Target, UPF0235 protein HND53_08985 from Pseudomonadota: MSFYDWQDKNLLLKLHVQPRAKENSIVGIYNDNLKLKIKSPPVENKANKEIASYLAKEFSVTKSNVELISGQLNRDKKFLVKGVNVLPEWFKDLTE

Starting antibody Fv, numbered sequentially along each chain (H: heavy, L: light; target residues take no prefix): VH: QVQLVQSGAELKKPGSSVKVSCKASGYDFTGYSMNWVKQAPGQGLEWIGRIYPKLNSIHYNQDFKDKATLTVDKSTNTAYMELSSLRSEDTAVYYCARGGGYGLDDWGQGTLVTVSS VL: DIQMTQSPSTLSASVGDRVTITCKASENIYSFLSWYQQKPGKAPKLLIYGASTLQTGVPSRFSGSGSGTDFTLTISSLQPDDFATYYCGQDFGTPLTFGQGTKVEVK

This is the structural model for those sequences.
């Protein structure tokens, strides 16, 4: 199973989130999800906002173009990144 | 400021090998891929492959899989490409180029490899 | 592999002309197309990435447009420094592939 799905110009990402990390980073693939370490504690609103900001920076989109789709209270989350026109090196590396 | 400085031109005989270096400075070496591109005389650009040091991964153009070997030395921020079993059609300028999600945004000056008997 | 086809192969133009170069991908590459400029004896230089985003330091007379399979590089008013060969390249699929190039030369 792939951690991503293209929906026209939008990219759906399936994440496995590890909170309380020293820094935000993409670690690799875990159980067919993109494993993301985040600094935020596992307080749902903070973690979800920090993930959205991180993804917005990585894909060079505004934060309003990053939308939580599912998994508000779950470590396994889905985010939609809208209007993607650059791909981070880790994305290209993991999807080859 | 990003700099990629390649090793100098090489004149090689058929059947030998060559190792081209690309020393990087001015950025976080492990956070970007290092790509290699061939340009034969009077020809266009052909991607050889890339190495992504952060994940220790290497991807080759199938056409170069048995020709090129890509490595890095993280301690010196240097990428290497070795070409084996050189033939006359391997005569080209070889470029290293950084990839960071924004195309190939910084290029080395190129290394001419000439293969002649 | 994704094939990139540029047109024209050669273009004769004068300083001040509007220059248009096209690039067609053999399959959908969304917006993951870059444009490069190369002068004789020099490495290629990135001009545009993401189909339409200007690389830092590139003059605003350069612009890019398109998505999907059809892309265009435009130089609004050609300058002496712009006589060069231009390549499109895609980094959506592996291997990365380039168009065959368009040489822009003095009329």
């Amino acid at each position: 199973m792939s951690f991503y799905d293209w929906q026209d110009k939008n990219l759906l990402l399936k994440l496995h989130v590890q909170p309380r990390a020293k820094e935000n980073s993409i670690v690799g693939i875990y159980n067919d999800n993109l494993k993301l370490k985040i600094k935020s504690p596992p307080v749902e609103n903070k973690a979800n906002k920090e993930i959205a900001s991180y993804l917005a920076k990585e894909f060079s989109v505004t934060k309003s173009n990053v939308e939580l789709i599912s998994g508000q209270l779950n470590r396994d989350k889905k985010f939609l990144v809208k209007g993607v026109n650059v791909l981070p090196e880790w994305f290209k590396d993991l999807t080859e | 400021q990003v700099q990629l400085v390649q090793s100098g031109a090489e004149l090689k005989k058929p059947g030998s090998s060559v190792k081209v270096s690309c020393k990087a400075s001015g950025y976080d070496f492990t956070g970007y891929s290092m790509n290699w591109v061939k340009q034969a005389p009077g020809q266009g650009l052909e991607w050889i492959g890339r190495i992504y040091p952060k994940l220790n991964s290497i991807h080759y153009n199938q056409d170069f899989k048995d020709k090129a070997t890509l490595t890095v030395d993280k301690s010196t921020n240097t990428a290497y490409m070795e070409l084996s079993s050189l033939r006359s059609e391997d005569t080209a300028v070889y470029y290293c180029a950084r990839g960071g999600g924004y195309g190939l945004d910084d290029w080395g000056q190129g290394t001419l490899v000439t293969v002649s008997s | 592999d994704i094939q990139m086809t540029q047109s024209p192969s050669t273009l004769s133009a004068s300083v001040g002309d509007r220059v248009t170069i096209t690039c067609k991908a053999s399959e959908n590459i969304y917006s993951f197309l870059s444009w490069y400029q190369q002068k004789p004896g020099k490495a290629p230089k990135l001009l545009i990435y993401g189909a339409s985003t200007l690389q830092t330091g590139v003059p605003s007379r350069f612009s890019g447009s398109g998505s999907g399979t059809d892309f265009t590089l435009t130089i609004s008013s050609l300058q002496p420094d712009d006589f060069a060969t231009y390549y499109c390249g895609q980094d959506f699929g592996t291997p990365l592939t380039f168009g065959q190039g368009t040489k822009v030369e003095v009329k």

All structures and binding outcomes here are computed predictions, and none comes from an assay.

## Mutant 1

What does H:Ser33Val do in CDR-H1?

Result: It ranks worse than the starting design, which remains the working design. Serine hydrogen-bonds to Glu89 and packs against it. The mutant cannot be placed reliably, but valine has no hydroxyl to offer the carboxylate, a likely cost.

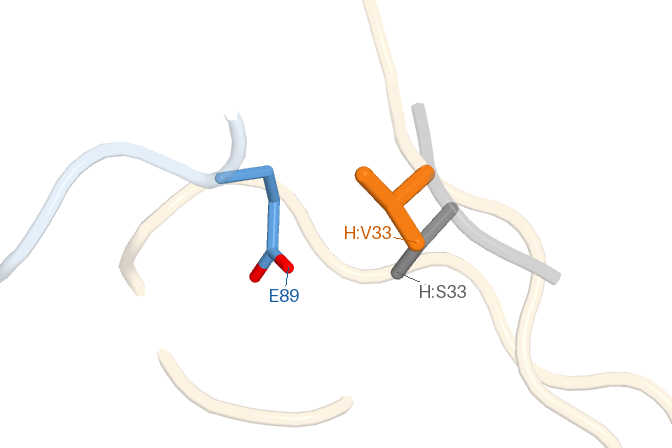
H:Ser33Val beside Glu89, with the old side chain gray, the new one orange and target residues blue. These views use one predicted model apiece and draw its polar contacts as dashes; the description keeps to bonds found in a majority of the models.

## Mutant 2

How does H:Gly101Tyr fare in CDR-H3?

Result: It is predicted to weaken binding and is dropped. The glycine backbone hydrogen-bonds to Glu89. The mutant's binding mode is uncertain, though a rigid aromatic ring may be hard to fit here.

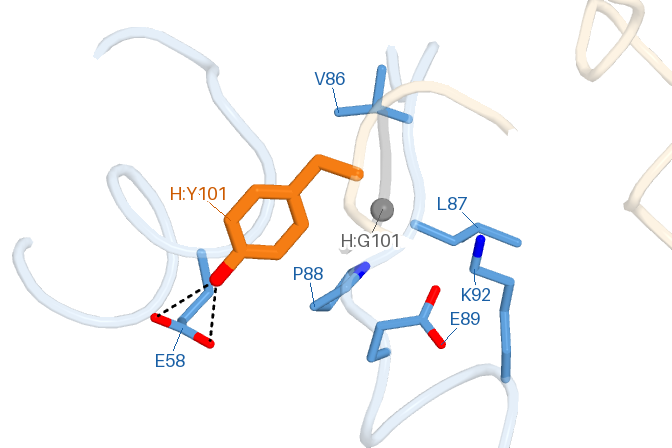
H:Gly101Tyr with Glu58, Val86, Glu89 and Lys92.

## Mutant 3

What follows from H:Tyr102Asn, one residue along?

Result: The substitution is predicted to be neutral and is not kept. Tyrosine hydrogen-bonds to Ser60 and packs against Val86, whereas asparagine only grazes Val86. The tyrosine's contacts therefore seem dispensable.

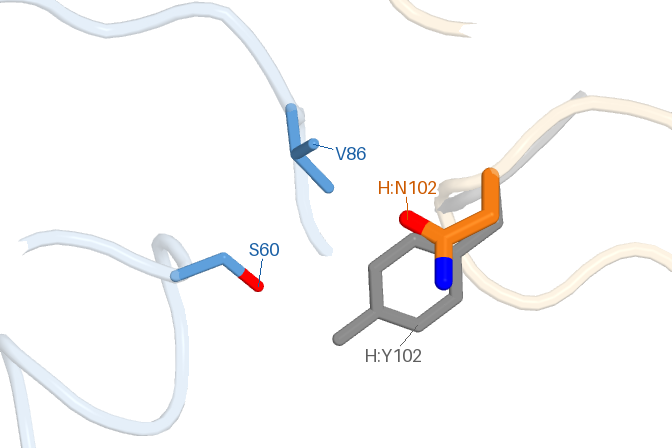
H:Tyr102Asn with Ser60 and Val86.

## Mutant 4

What is the effect of L:Phe32Arg in CDR-L1?

Result: It is expected to reduce affinity, so phenylalanine stays. The ring lies against Trp6, Val84, Asn85, Val86 and Leu87. No dependable arrangement emerges for arginine, whose charge probably suits this largely hydrophobic patch poorly.

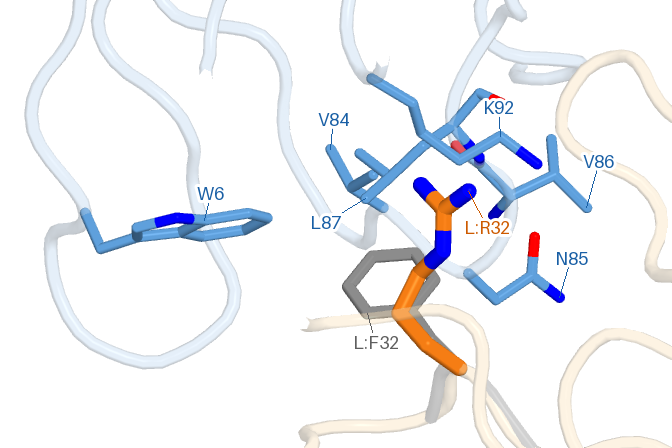
L:Phe32Arg overlaid on the earlier design's pose, with Trp6, Val84 to Leu87 and Lys92.

## Mutant 5

How does H:Gly100Ser in CDR-H3 compare?

Result: It ranks better and becomes the working design. Glycine only brushes Glu89, while serine hydrogen-bonds through its backbone to Glu89 and Lys92. H:Leu55 loses its packing on Asp93. Since the new bonds use the backbone, the gain may reflect a less flexible loop more than the hydroxyl itself.

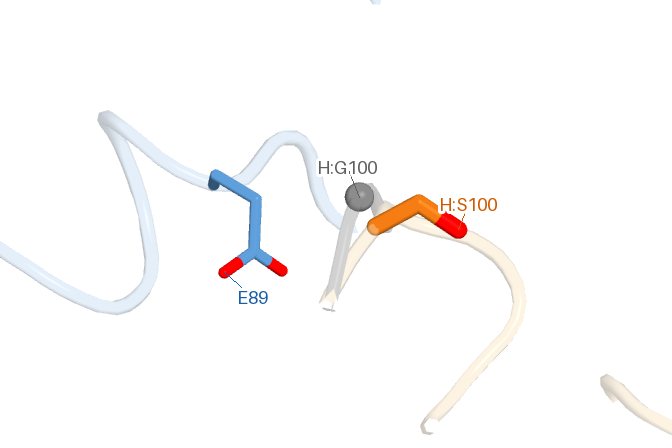
H:Gly100Ser beside Glu89.

## Mutant 6

What about H:Ser100Lys at the same position?

Result: Predicted binding is about unchanged, and serine is retained. Lysine gives up both backbone bonds and scarcely reaches Glu89. The H:Gly101 backbone picks up a bond to Glu89, while H:Tyr102 loses its bond to Ser60. Serine's particular bonds appear replaceable.

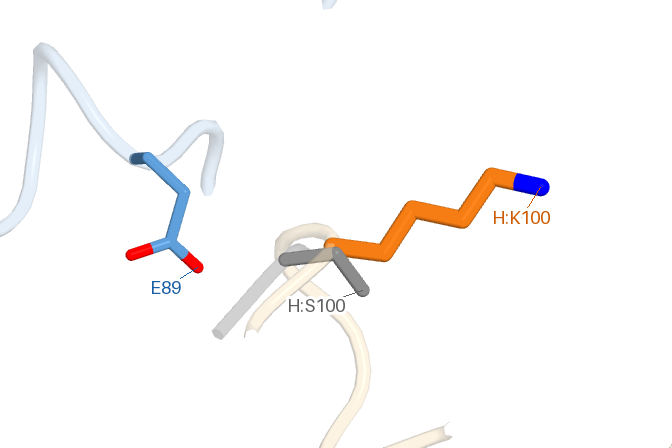
H:Ser100Lys beside Glu89.

## Mutant 7

What happens with H:Arg50Glu in CDR-H2?

Result: It is predicted to be strongly deleterious and is discarded. In the working design, arginine makes only glancing contact with Lys92 and Glu96, too little to explain so large a drop. The mutant's geometry is unresolved, but a negative charge near the acidic Glu89 and Glu96 could be repelled.

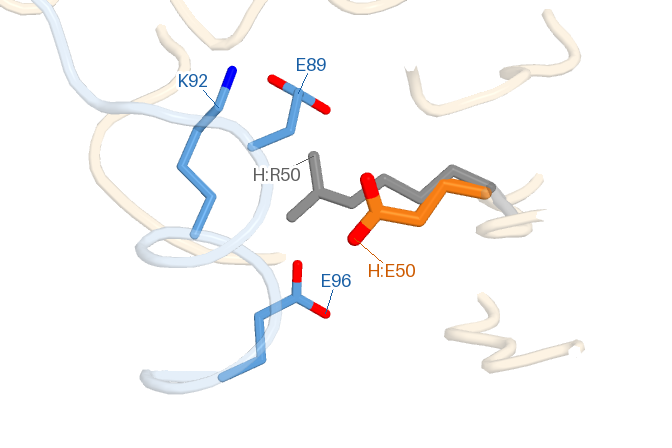
H:Arg50Glu overlaid on the earlier design's pose, with Glu89, Lys92 and Glu96.

## Mutant 8

How is binding affected by H:Tyr52Phe in CDR-H2?

Result: The mutant ranks worse, so tyrosine stays. It packs against Glu89, Trp90 and Asp93 on a target helix. Phenylalanine removes only the hydroxyl, yet leaves the pose in doubt. A polar tip may suit these acidic neighbors, although no hydrogen bond from it is modelled.

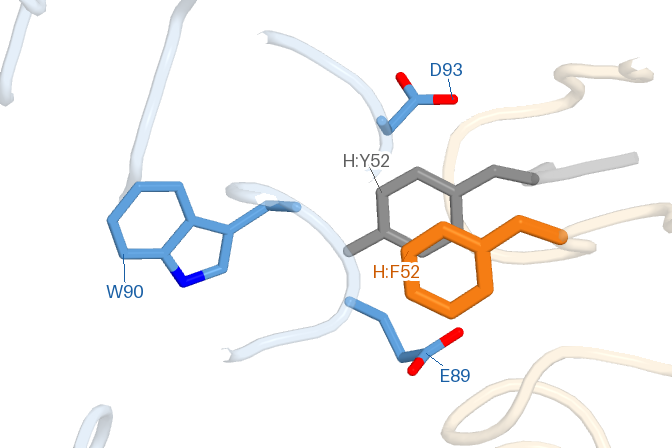
H:Tyr52Phe with Glu89, Trp90 and Asp93.

## Mutant 9

What does H:Gly101Lys do in CDR-H3?

Result: It is predicted to strengthen binding greatly and is carried forward. Glycine by now only skims Val86, Leu87 and Glu89. Lysine packs against Val86 and hydrogen-bonds to Ser60 and the backbones of Lys57 and Glu58, while H:Tyr102 loses its Ser60 and Val86 contacts. A slender, polar-tipped side chain may fit where the tyrosine ring did not, though that was tried in an earlier design.

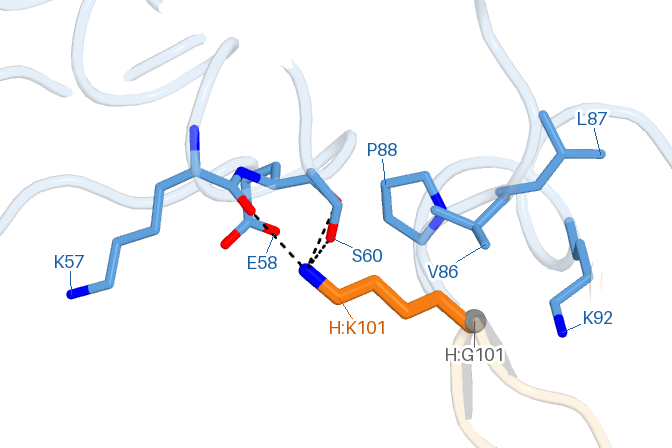
H:Gly101Lys with Lys57, Glu58, Ser60 and Val86.

## Mutant 10

How does H:Leu55Tyr/L:Gly50Met/L:Asp91Pro, spanning CDR-H2, CDR-L2 and CDR-L3, perform?

Result: It ranks far worse, and all three substitutions are dropped. H:Leu55 packs against Val27, Trp90, Asp93 and Leu94, L:Gly50 grazes Asn85, and L:Asp91 forms a salt bridge with Lys92. The mutant yields no trustworthy complex. Proline cannot make that bridge, and the larger side chains may crowd the interface, but no single substitution can be blamed.

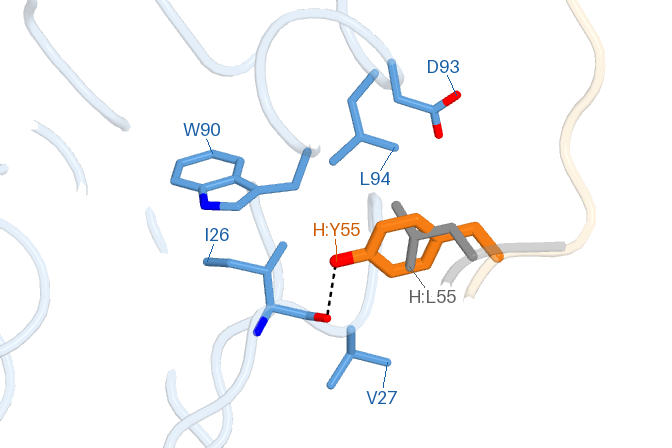
H:Leu55Tyr with Ile26, Val27, Trp90, Asp93 and Leu94.

## Mutant 11

What comes of H:Tyr32His/L:Phe32Ile/L:Thr94Lys, in CDR-H1, CDR-L1 and CDR-L3?

Result: The combination is expected to enhance affinity and becomes the working design. H:His32 lightly touches Glu89, where tyrosine had no stable target contact. L:Ile32 gives up Trp6 and Val84 but still packs on Asn85, Val86 and Leu87, keeping that contact nonpolar. L:Thr94 packed against and hydrogen-bonded to Glu96; lysine instead bonds to the backbones of Lys92 and Thr95, and pairs backbone to backbone with Glu96.

Elsewhere, H:Ser33 gains a backbone bond to Glu89, L:Ser31 packs on Asn85, and H:His59 loses Glu96. A better hold on the target's C-terminal tail may help, but the credit cannot be divided among the three.

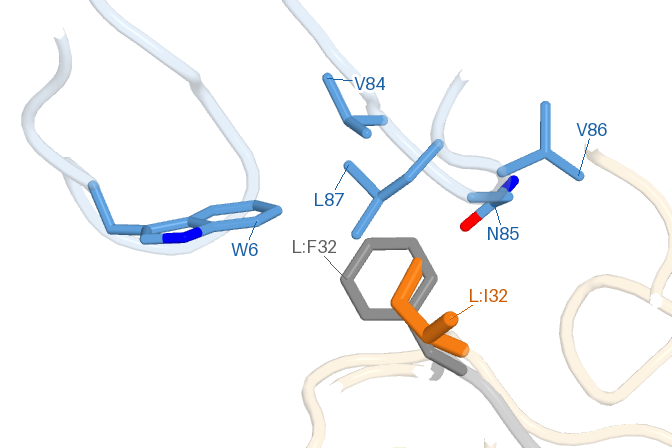
L:Phe32Ile with Trp6 and Val84 to Leu87.

## Mutant 12

Does L:Ser31Arg in CDR-L1 make a difference?

Result: It ranks about the same, and serine stays. Both residues pack against and hydrogen-bond to Asn85, but arginine loses serine's bond to Lys9. That bond seems to matter little.

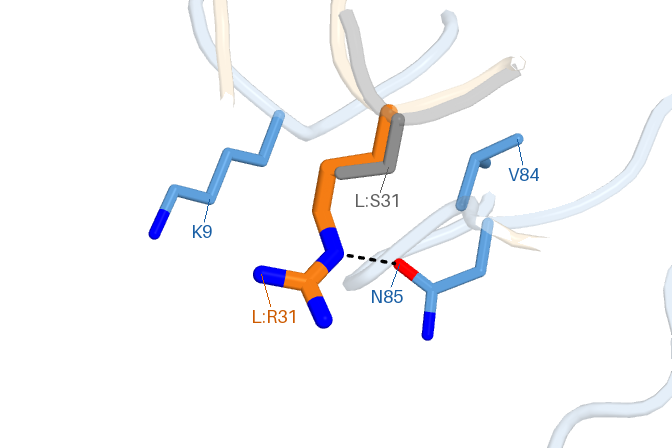
L:Ser31Arg with Lys9, Val84 and Asn85.

## Mutant 13

What happens with H:Lys101Ser in CDR-H3?

Result: The change is predicted to be neutral, and lysine is retained. Serine loses the bonds to Lys57, Glu58 and Ser60 but still packs against Val86. Lysine's earlier gain may thus owe more to that packing, or to replacing a flexible glycine, than to its charge or reach.

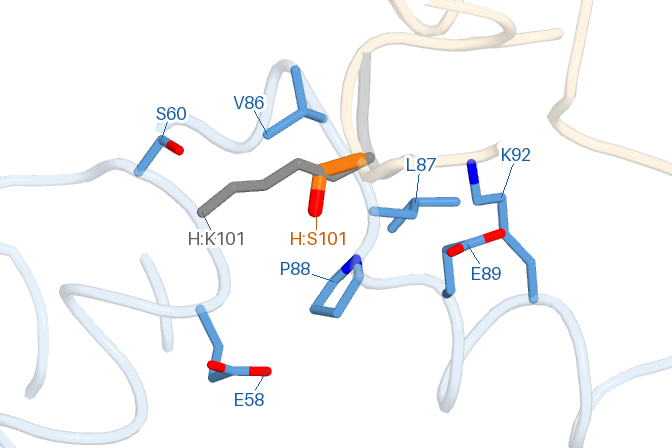
H:Lys101Ser with Glu58, Ser60, Val86 and Glu89.

## Mutant 14

How does L:Ser31Tyr fare in CDR-L1?

Result: Expected affinity holds steady, and the substitution is not adopted. Tyrosine keeps the Lys9 bond and packs on Lys9 and Asn85, but loses the Asn85 bond. With serine, arginine and tyrosine ranking alike, this position appears tolerant.

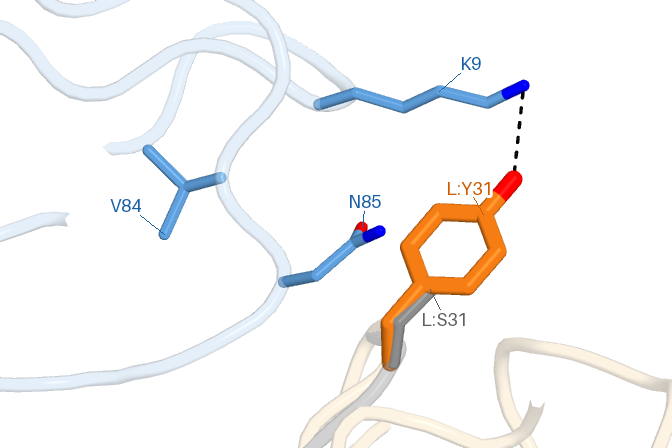
L:Ser31Tyr with Lys9, Val84 and Asn85.

## Mutant 15

What is the effect of H:Gly99Ser/H:Ser100Tyr/L:Gly50Thr, in CDR-H3 and CDR-L2?

Result: Together they are predicted to weaken binding, and none is kept. Both glycines had only marginal contacts; now H:Ser99 hydrogen-bonds to Glu89 and L:Thr50 packs on Asn85. H:Tyr100 trades the backbone bond to Lys92 for a bond to Glu58 and packing on Glu89.

H:Arg50 gains a salt bridge to Glu89 but sits close to the like-charged Lys92. H:Ser33 swaps its backbone bond to Glu89 for packing, L:Tyr30 leaves Asp8, and L:Ser31 loses its Asn85 bond. The added bulk may shift the interface, though the substitution responsible is unknown.

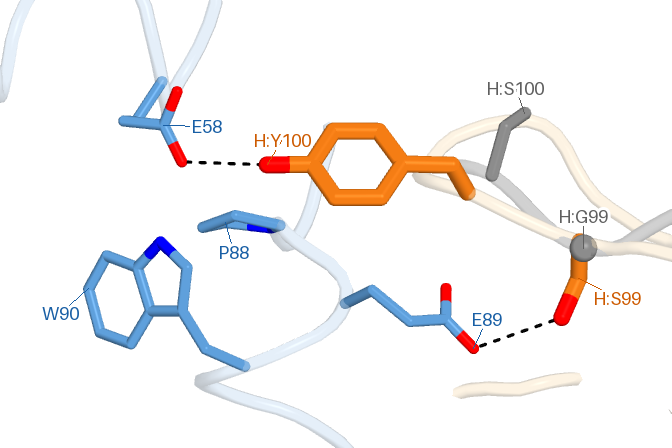
H:Gly99Ser/H:Ser100Tyr with Glu58, Pro88, Glu89 and Trp90.

## Mutant 16

What does H:Gly99Lys do alone in CDR-H3?

Result: It ranks worse, so glycine stays. Lysine turns a faint contact with Glu89 into packing and a salt bridge. H:Arg50 also bridges to Glu96, and H:Tyr52 gains contacts with Lys92 and the Asp93 backbone. However, H:Tyr52 and H:Leu55 both lose Trp90, and H:Leu55 loses Leu94. The lost hydrophobic packing plausibly outweighs the new charge pairs.

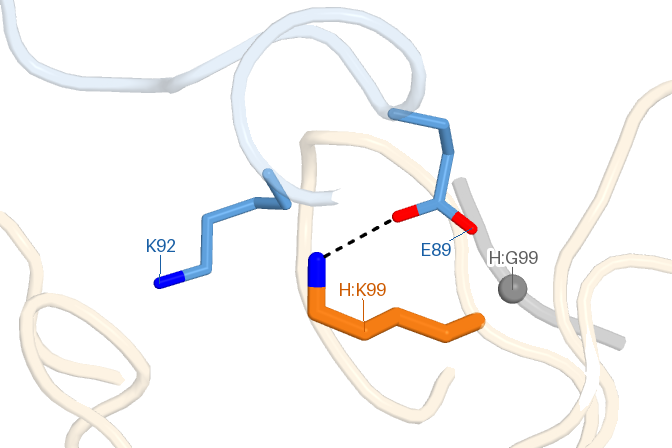
H:Gly99Lys with Glu89 and Lys92.

## Mutant 17

How does H:Lys101Arg in CDR-H3 compare?

Result: It is predicted to be neutral, and lysine remains. Arginine keeps the Val86 packing and the bond to the Glu58 backbone, exchanging the Lys57 and Ser60 bonds for a salt bridge with Glu58. Packing on Val86 is again the shared feature.

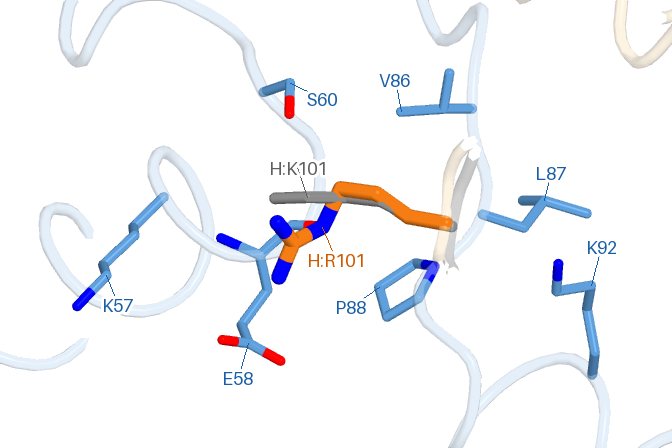
H:Lys101Arg with Lys57, Glu58, Ser60 and Val86.

## What the target wants

The best design overall is mutant 11, which carries H:Tyr32His/H:Gly100Ser/H:Gly101Lys/L:Phe32Ile/L:Thr94Lys. It ranks far better than the start, and its interface is predicted with confidence.

Final sequence: VH: QVQLVQSGAELKKPGSSVKVSCKASGYDFTGHSMNWVKQAPGQGLEWIGRIYPKLNSIHYNQDFKDKATLTVDKSTNTAYMELSSLRSEDTAVYYCARGSKYGLDDWGQGTLVTVSS VL: DIQMTQSPSTLSASVGDRVTITCKASENIYSILSWYQQKPGKAPKLLIYGASTLQTGVPSRFSGSGSGTDFTLTISSLQPDDFATYYCGQDFGKPLTFGQGTKVEVK

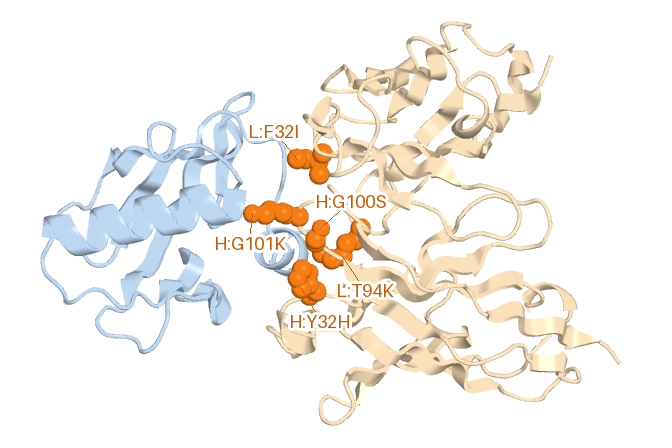
The whole final complex, with the target pale blue, the binder pale orange and side chains that differ from the start as orange spheres.

The predictions favor a binder that covers the target from Asn85 to Glu96. Around Val86, they favor a hydrophobic side chain at L:32 and lysine, arginine or serine at H:101. On the helix, they favor a small hydrogen-bonding residue at H:33 for Glu89 and tyrosine at H:52 against Trp90, with arginine at H:50 and glycine at H:99. Serine and lysine serve equally at H:100.

H:Leu55 against Trp90 and Leu94, L:Asp91 paired with Lys92, and L:Lys94 on the tail also look worth keeping, although they were varied only in combinations. L:31 and H:102 appear forgiving.

The predictions disfavor acid at H:50, arginine at L:32, tyrosine at H:101, valine at H:33 and phenylalanine at H:52. They also caution against adding salt bridges at the expense of hydrophobic packing.